Side-chain changes in a minibinder against ClpS

The target is the bacterial ATP-dependent Clp protease adapter protein ClpS.

Target sequence: MAETAEPLIAPAPTRDEQTDPRDKLEPGYLVICWNDPVNFMQYVTHVFQQVFGWAKERAEKHMLEVHQKGKSVLTRESFEKAEHYVHQLQSYSLHATMEPDR

Starting binder sequence: SEEKKRIRKELKKWQKQHDKQIVERVMEIEQDEGLSEKEKRRAIKRFFREHYKKKQKTLKKFLKLLQ

In silico complex, binder last:
Amino acid sequence: MAETAEPLIAPAPTRDEQTDPRDKLEPGYLVICWNDPVNFMQYVTHVFQQVFGWAKERAEKHMLEVHQKGKSVLTRESFEKAEHYVHQLQSYSLHATMEPDR
Amino acid sequence: SEEKKRIRKELKKWQKQHDKQIVERVMEIEQDEGLSEKEKRRAIKRFFREHYKKKQKTLKKFLKLLQ
């Protein structure tokens, strides 16, 4: 009796996946990928999928923005997360930067 | 002119072929179980350094023909 794991039928607590409090206390930071004369559309799409876990359609949308408009704002994150993404993109030899979202 | 249209088609074909080769090579590095993450990033940077010079040279040749 004492060793029995008694699974309660009560619903499992829902994890709060809402905003990180730090996002509300500081400006968000934009992660931007810039066009490069030798950038390649398939490669850029591949990298966006690897770094962000995006489906191909979303990655292609941002790749086309880079190619056609010269840059694409990929995401908005806290400073630390944006810095991480910029570093990852740069490790794939993409021209990536971050700036505060005003 | 017809000659410049032909050169633009060849440039586009070349760009697609090299784009595919780059993706394939980078995927090989990403999947190499013998490399740490730091070694993979270094290998990708080295690959692009070497490959970028070759690609710039070829691109310049095409652009000269399109002047």
């Amino acid at each position: 009796m004492a060793e029995t794991a008694e699974p309660l039928i009560a619903p499992a607590p829902t994890r709060d996946e809402q905003t990180d409090p730090r996002d509300k206390l500081e400006p968000g930071y934009l992660v931007i990928c810039w066009n490069d004369p030798v950038n390649f559309m398939q490669y850029v799409t591949h990298v966006f999928q690897q770094v962000f876990g995006w489906a191909k359609e979303r990655a292609e949308k941002h790749m086309l923005e880079v190619h056609q408009k010269g840059k694409s704002v990929l995401t908005r994150e806290s400073f630390e997360k944006a810095e991480h993404y910029v570093h990852q993109l740069q490790s794939y030899s993409l021209h990536a930067t971050m700036e505060p979202d005003r | 002119s017809e000659e410049k249209k032909r050169i633009r088609k060849e440039l586009k074909k070349w760009q697609k072929q090299h784009d595919k080769q780059i993706v394939e090579r980078v995927m090989e590095i990403e999947q190499d179980e013998g490399l740490s993450e730091k070694e993979k990033r270094r290998a990708i940077k080295r690959f692009f350094r070497e490959h970028y010079k070759k690609k710039q040279k070829t691109l310049k040749k095409f652009l000269k023909l399109l002047q």

Every structure and every verdict on binding here comes from computation, and none from measurement.

Does D19R/F48V bring about stronger binding than the starting design, our first reference? No, predicted binding weakens. In the reference, Asp19 on the binder's first helix rests against the target's Phe40 and Gln42 and hydrogen bonds to the backbone of Met41, Gln42 and Tyr43. Phe48, on the binder's second helix, lies against the target's Tyr43 and Ser93. A small carboxylate suits the exposed backbone amides where a target helix begins, and arginine probably cannot take over that job. Valine also has less reach than phenylalanine. The variant cannot be placed reliably on the target, and either mutation could be responsible.

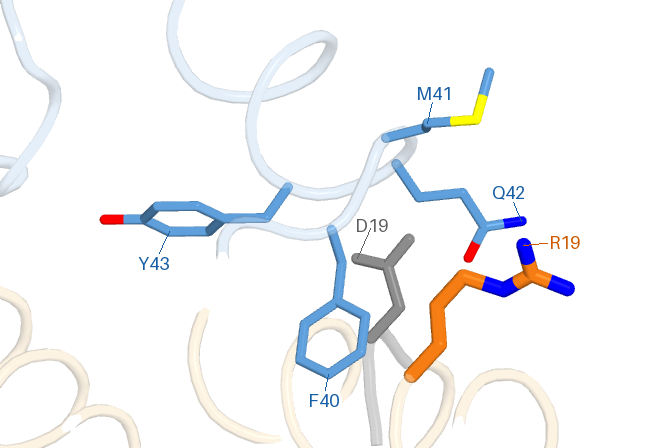
D19R beside the target's Phe40, Met41, Gln42 and Tyr43, with the old side chain in gray, the new one in orange and target residues in blue. Each close-up shows one of several predicted models, with close polar atoms joined by dashes; the text counts only contacts that most of the models share.

Does K45D/L59F leave binding unchanged? No, modelled binding goes down. Both positions are on the binder's second helix, where Lys45 only grazes the target's Gln90 and Ser93 and Leu59 makes no lasting contact. One mutation reverses a charge and the other adds a ring, but these sparse contacts do not explain the loss, and the variant has no dependable pose to inspect.

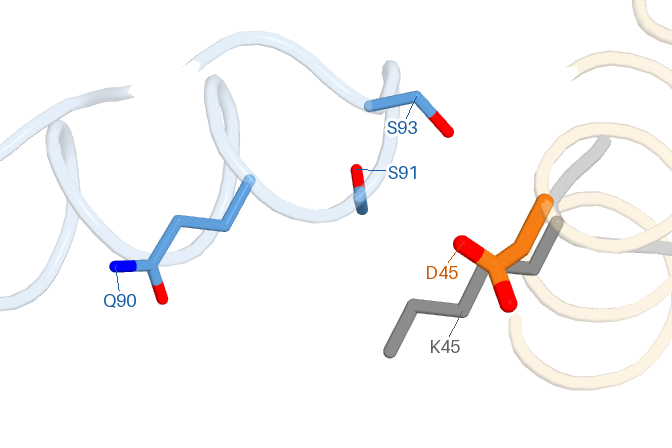
K45D, overlaid on the reference pose, near the target's Gln90, Ser91 and Ser93.

What is your best estimate: does I22N/R41S strengthen, weaken or preserve binding? It weakens it, by this prediction. The binder's Ile22, on the first helix, sits against the target's Phe40 and Tyr43, while its Arg41, on the second, meets the target's Ser91. The new contacts are uncertain. Polar asparagine may be a poor partner for aromatic rings, and serine may be too short to replace arginine.

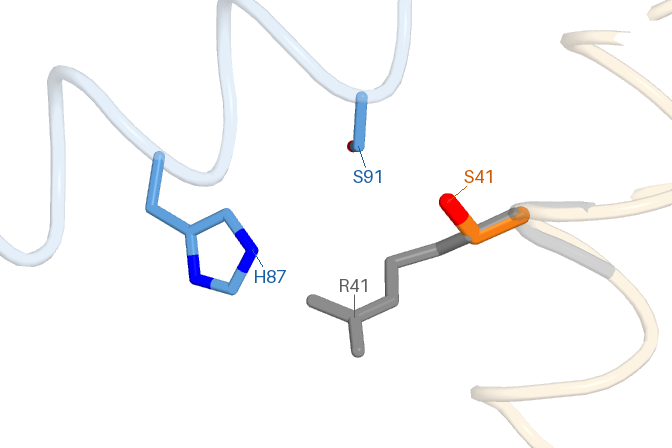
R41S, overlaid on the reference pose, near the target's His87 and Ser91.

Would you call Q15W/D19S a gain or a loss? Seemingly a loss in predicted binding. Gln15, on the binder's first helix, has no regular partner on the target, and the model leaves it unclear whether tryptophan finds one. Serine at binder position 19 can hydrogen bond, but lacks aspartate's charge and reach. Losing that hold on the target backbone is a plausible cause, shared with the first round.

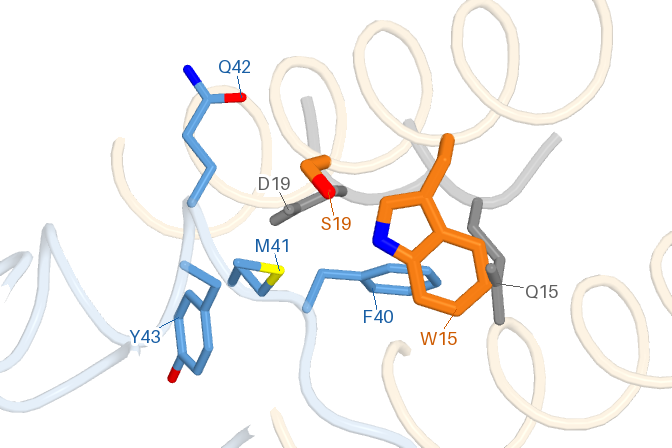
D19S and Q15W with the target's Phe40, Met41, Gln42 and Tyr43.

Does Q15M/V26M bind more strongly than the reference? No, computed binding weakens, and the starting design stays in place. Unlike Gln15, the binder's Val26 is part of the first helix's contact face, nestled against the target's Tyr43 and Tyr92. Methionine keeps it nonpolar but is longer and might crowd those rings. Without a trustworthy pose, that remains a guess.

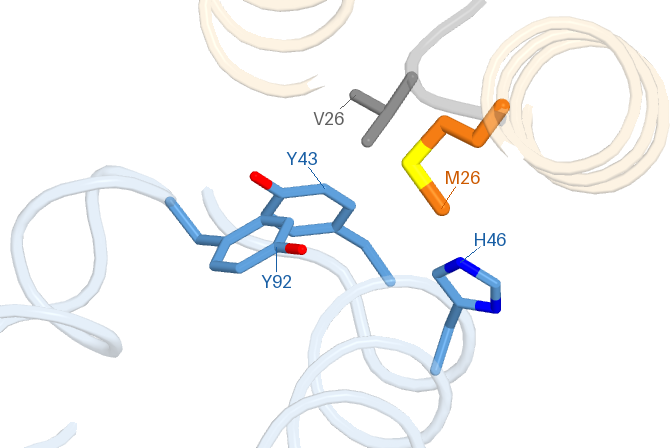
V26M with the target's Tyr43, His46 and Tyr92.

Does K55Y/L59G leave binding unchanged? No, predicted binding goes up, and this variant becomes the reference. On the binder's second helix, Lys55 lies against the target's Val38 and Phe40. Its replacement, tyrosine, keeps only Phe40 but offers it an aromatic partner. The binder's Gly59 now brushes the target's Val38.

Elsewhere, binder Gln56 gains a hydrogen bond to the backbone of target Val38, and binder Trp14 and Lys45 settle against target Phe40 and Ser91 respectively, while binder Tyr52 leaves Val38. The benefit may come from the new ring or from this wider adjustment.

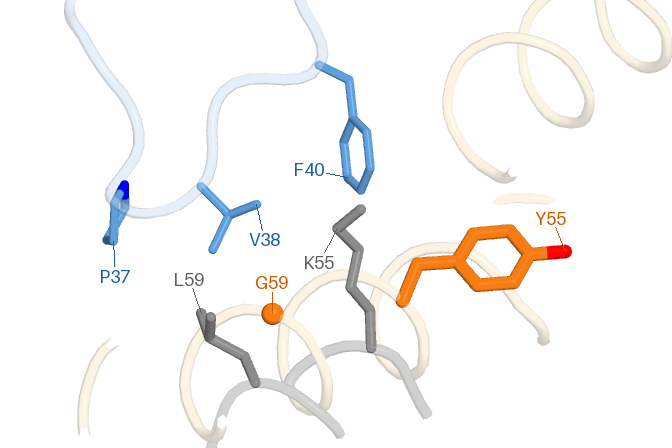
K55Y and L59G with the target's Pro37, Val38 and Phe40.

Would you expect I22T/Y55L to strengthen, weaken or preserve binding? It roughly preserves it, by this prediction, and the mutations are not kept. The binder's Thr22 holds on to target Tyr43 but loses Phe40, while its Leu55 covers Phe40 in place of tyrosine. The hydrogen bond from binder Gln56 disappears, as do the contacts of binder Lys45 and Lys60 with target Ser91 and Pro37. Why these losses cost so little is unclear, but a ring at position 55 appears optional.

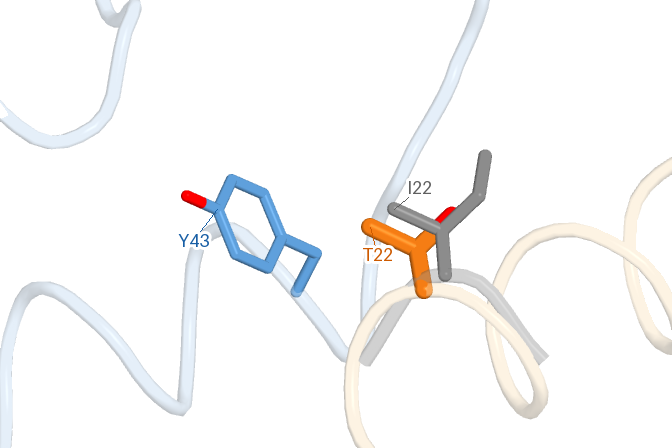
I22T beside the target's Tyr43, with the old binder overlaid on the new pose.

Is I22V/V23S a gain or a loss, in your view? A loss, according to the model. Val23, on the binder's first helix, touches the target's Gln42, Tyr43 and His46, whereas serine only hydrogen bonds to Gln42. Binder Val22 keeps target Phe40 but trades Tyr43 for Gln42.

The whole binder shifts. Its His18 and Phe48 replace its Trp14 and Asp19 against target Phe40, and Asp19 loses its bond to the target's Met41 backbone while its own backbone gains one to Gln42. The new hydrogen bonds apparently do not repay the lost nonpolar packing around Tyr43.

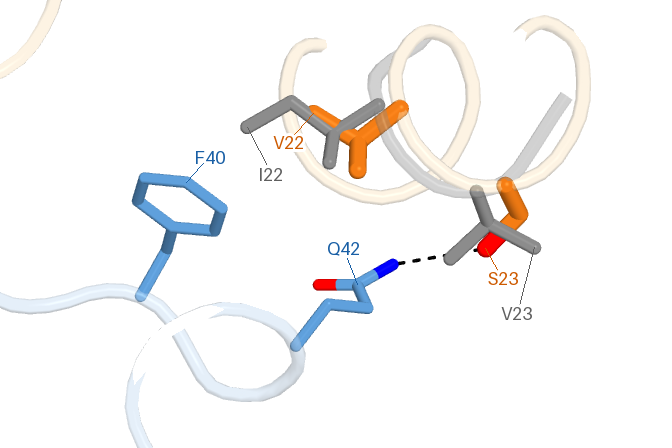
I22V and V23S with the target's Phe40 and Gln42, the old binder overlaid on the new pose.

Does H51S/Y52K bring about stronger binding than the reference? Yes, far stronger binding is predicted, and both mutations carry forward. On the binder's second helix, Tyr52 leans on target Phe40. Lysine there instead lies along target Val38 and forms a salt bridge with Asp36, so its hydrocarbon stem and charged tip each find a suitable partner in this loop. Binder Ser51 lightly touches target Phe40, where His51 has no stable contact.

The binder's His18 and Phe48 also close onto Phe40, and its Lys16 backbone bonds to target Gln42. In exchange, binder Trp14 leaves Phe40, binder Val26 leaves target Tyr92, and binder Gln56 loses its hydrogen bond. The salt bridge is an attractive explanation, though Y52K is not tested alone.

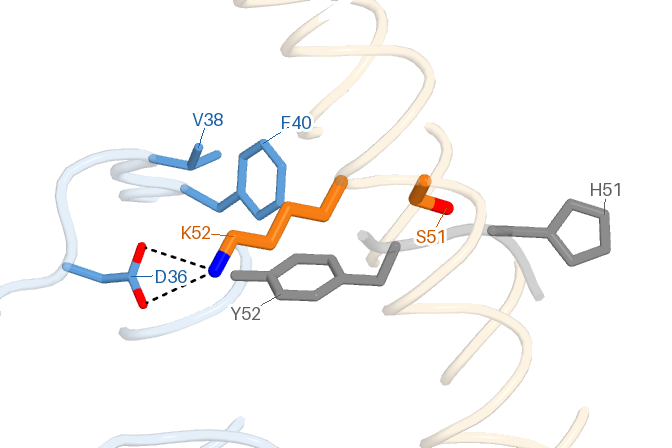
Y52K and H51S with the target's Asp36, Val38 and Phe40.

Does D19R/E30D leave binding unchanged? No, predicted binding falls steeply, and no convincing pose emerges. Besides removing the binder's Asp19 from the target backbone, this round shortens its Glu30, farther along the first helix. That glutamate hydrogen bonds to the target's His46 and Tyr92 and rests against them and Gln50. Aspartate keeps the charge but may fall short, so the helix probably loses polar anchoring at both ends of its contact face.

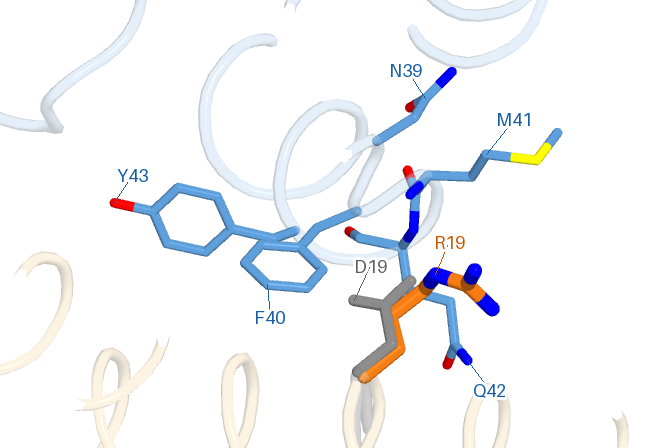
D19R, overlaid on the reference pose, with the target's Asn39 through Tyr43.

What would you estimate for I22L/F48I: stronger, weaker or preserved binding? About preserved, as computed, so the reference stands. Binder Leu22 meets the target's Phe40 and Tyr43 just as isoleucine does. Binder Ile48 retains target Tyr43 and Ser93 but gives up Phe40, which the binder's Ser51 and Lys52 now press against. Both sites seem to tolerate another sizeable nonpolar side chain.

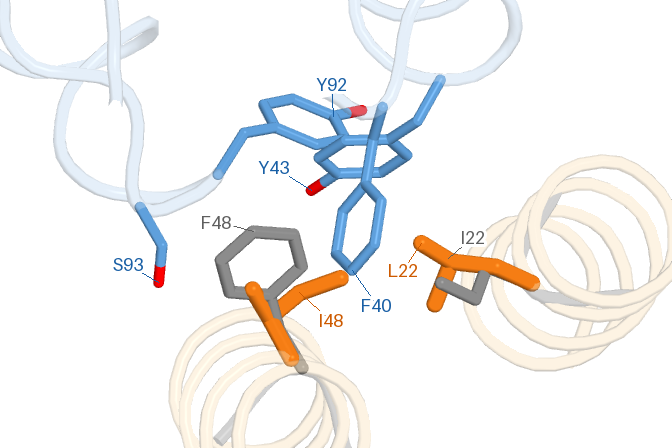
F48I and I22L with the target's Phe40, Tyr43, Tyr92 and Ser93.

Would you judge V26R/F48K a gain or a loss? Seemingly a large loss in modelled binding. The binder's Val26 and Phe48 approach target Tyr43 from different helices, with Phe48 also reaching Phe40 and Ser93. The variant has no reliable placement, but burying positive charges in this largely aromatic patch would likely cost much of their hydration.

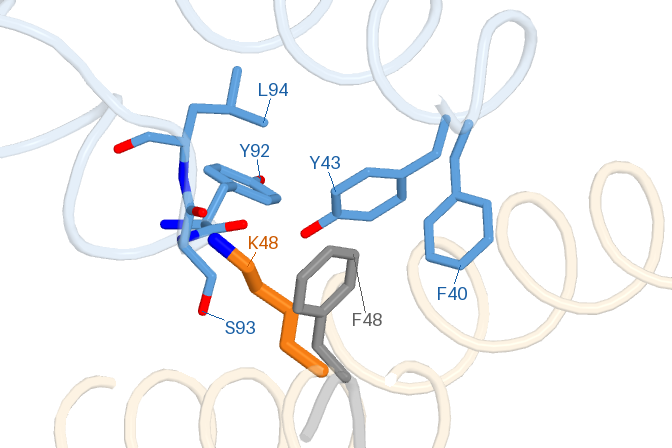
F48K, overlaid on the reference pose, with the target's Phe40, Tyr43, Tyr92 and Ser93.

Does H18N/K20G give stronger binding than the reference? No, predicted binding weakens. On the binder's first helix, His18 sits against target Phe40, which asparagine only skims. Binder position 20 makes glancing contact with target Gln42 as either lysine or glycine. Reduced cover for Phe40 may matter, as may glycine's tendency to loosen a helix.

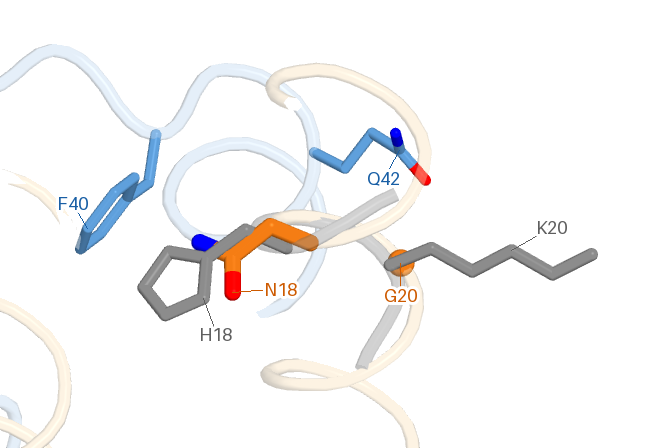
H18N and K20G with the target's Phe40 and Gln42.

Does M27T/Q56M leave binding unchanged? Yes, essentially unchanged in the prediction, and we keep the reference. Met27 on the binder's first helix lies against target His46, and Gln56 on its second against target Val38. Both contacts fade to a light touch, suggesting that neither carries much of the interface.

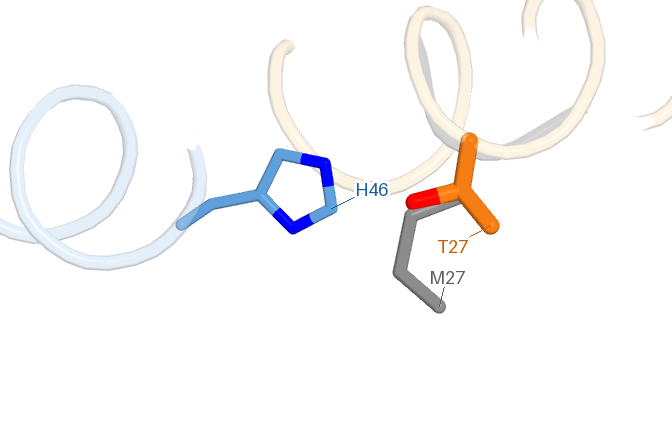
M27T beside the target's His46.

Does I22V/M27R, at your best guess, strengthen, weaken or preserve binding? It weakens it greatly, by this prediction. Binder Val22 keeps target Phe40 but loses Tyr43, and binder Arg27 leaves target His46 without finding another partner. Threonine at either position gives up similar contacts in rounds with little net change, so lost contacts alone do not explain the drop. Arginine's bulk or charge may be unwelcome, and valine is also suspect, since both variants carrying I22V fare worse.

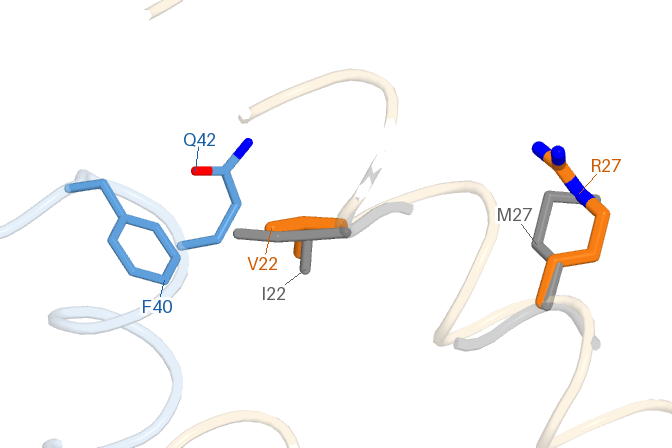
I22V and M27R with the target's Phe40 and Gln42, the old binder overlaid on the new pose.

Is R41V/F48I a gain or a loss, would you say? Seemingly a gain in predicted binding, and both mutations are kept. Binder Val41 meets target Ser91 as arginine does, with a compact, uncharged side chain. Binder Ile48 again holds target Tyr43 and Ser93 while the binder's Ser51 and Lys52 take up Phe40, and its Val26 regains target Tyr92. Since F48I makes little difference alongside I22L, R41V may be the helpful change, but no variant isolates it.

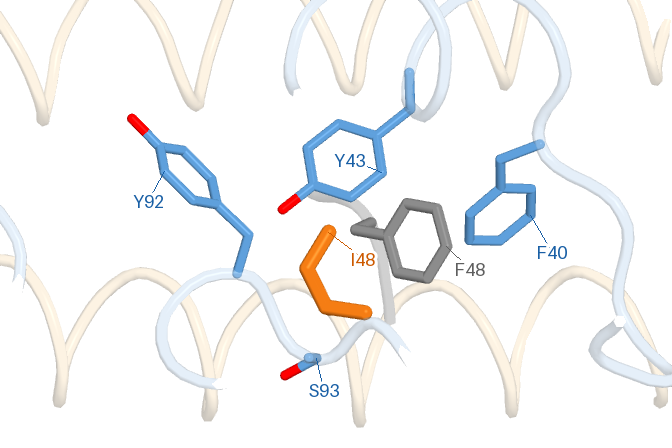
F48I with the target's Phe40, Tyr43, Tyr92 and Ser93.

The best design overall carries R41V/F48I/H51S/Y52K/K55Y/L59G. Its interface is modelled with confidence, and it is predicted to bind far better than the start.

Final binder sequence: SEEKKRIRKELKKWQKQHDKQIVERVMEIEQDEGLSEKEKVRAIKRFIRESKKKYQKTGKKFLKLLQ

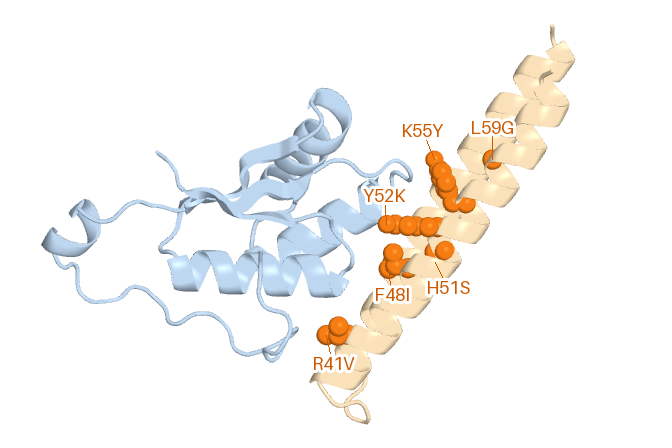
The whole final complex, with the target in pale blue, the binder in pale orange and side chains that differ from the start as orange spheres.

What, then, does ClpS want from a binder? Bearing in mind that the mutations all come in pairs, the predictions favor keeping acidic anchors on the binder's first helix: Asp19 for the target backbone from Met41 to Tyr43, and Glu30 for the target's His46 and Tyr92. Between them they favor a nonpolar face over the target's Phe40, Tyr43 and Tyr92. The binder supplies it with isoleucine or leucine at 22, valine at 23 and 26, the unvaried Ile44, and isoleucine or phenylalanine at 48.

Around that core, they favor binder Lys52 reaching target Asp36, with a small serine at 51 beside it. They also favor binder His18 and a tyrosine or leucine at 55 against target Phe40, and binder Val41 against target Ser91. Binder positions 27 and 56 appear to tolerate some uncharged replacements. The predictions argue against replacing the binder's Asp19, shortening its Glu30, making its Val23 polar, or putting positive charge at its positions 26, 27 or 48.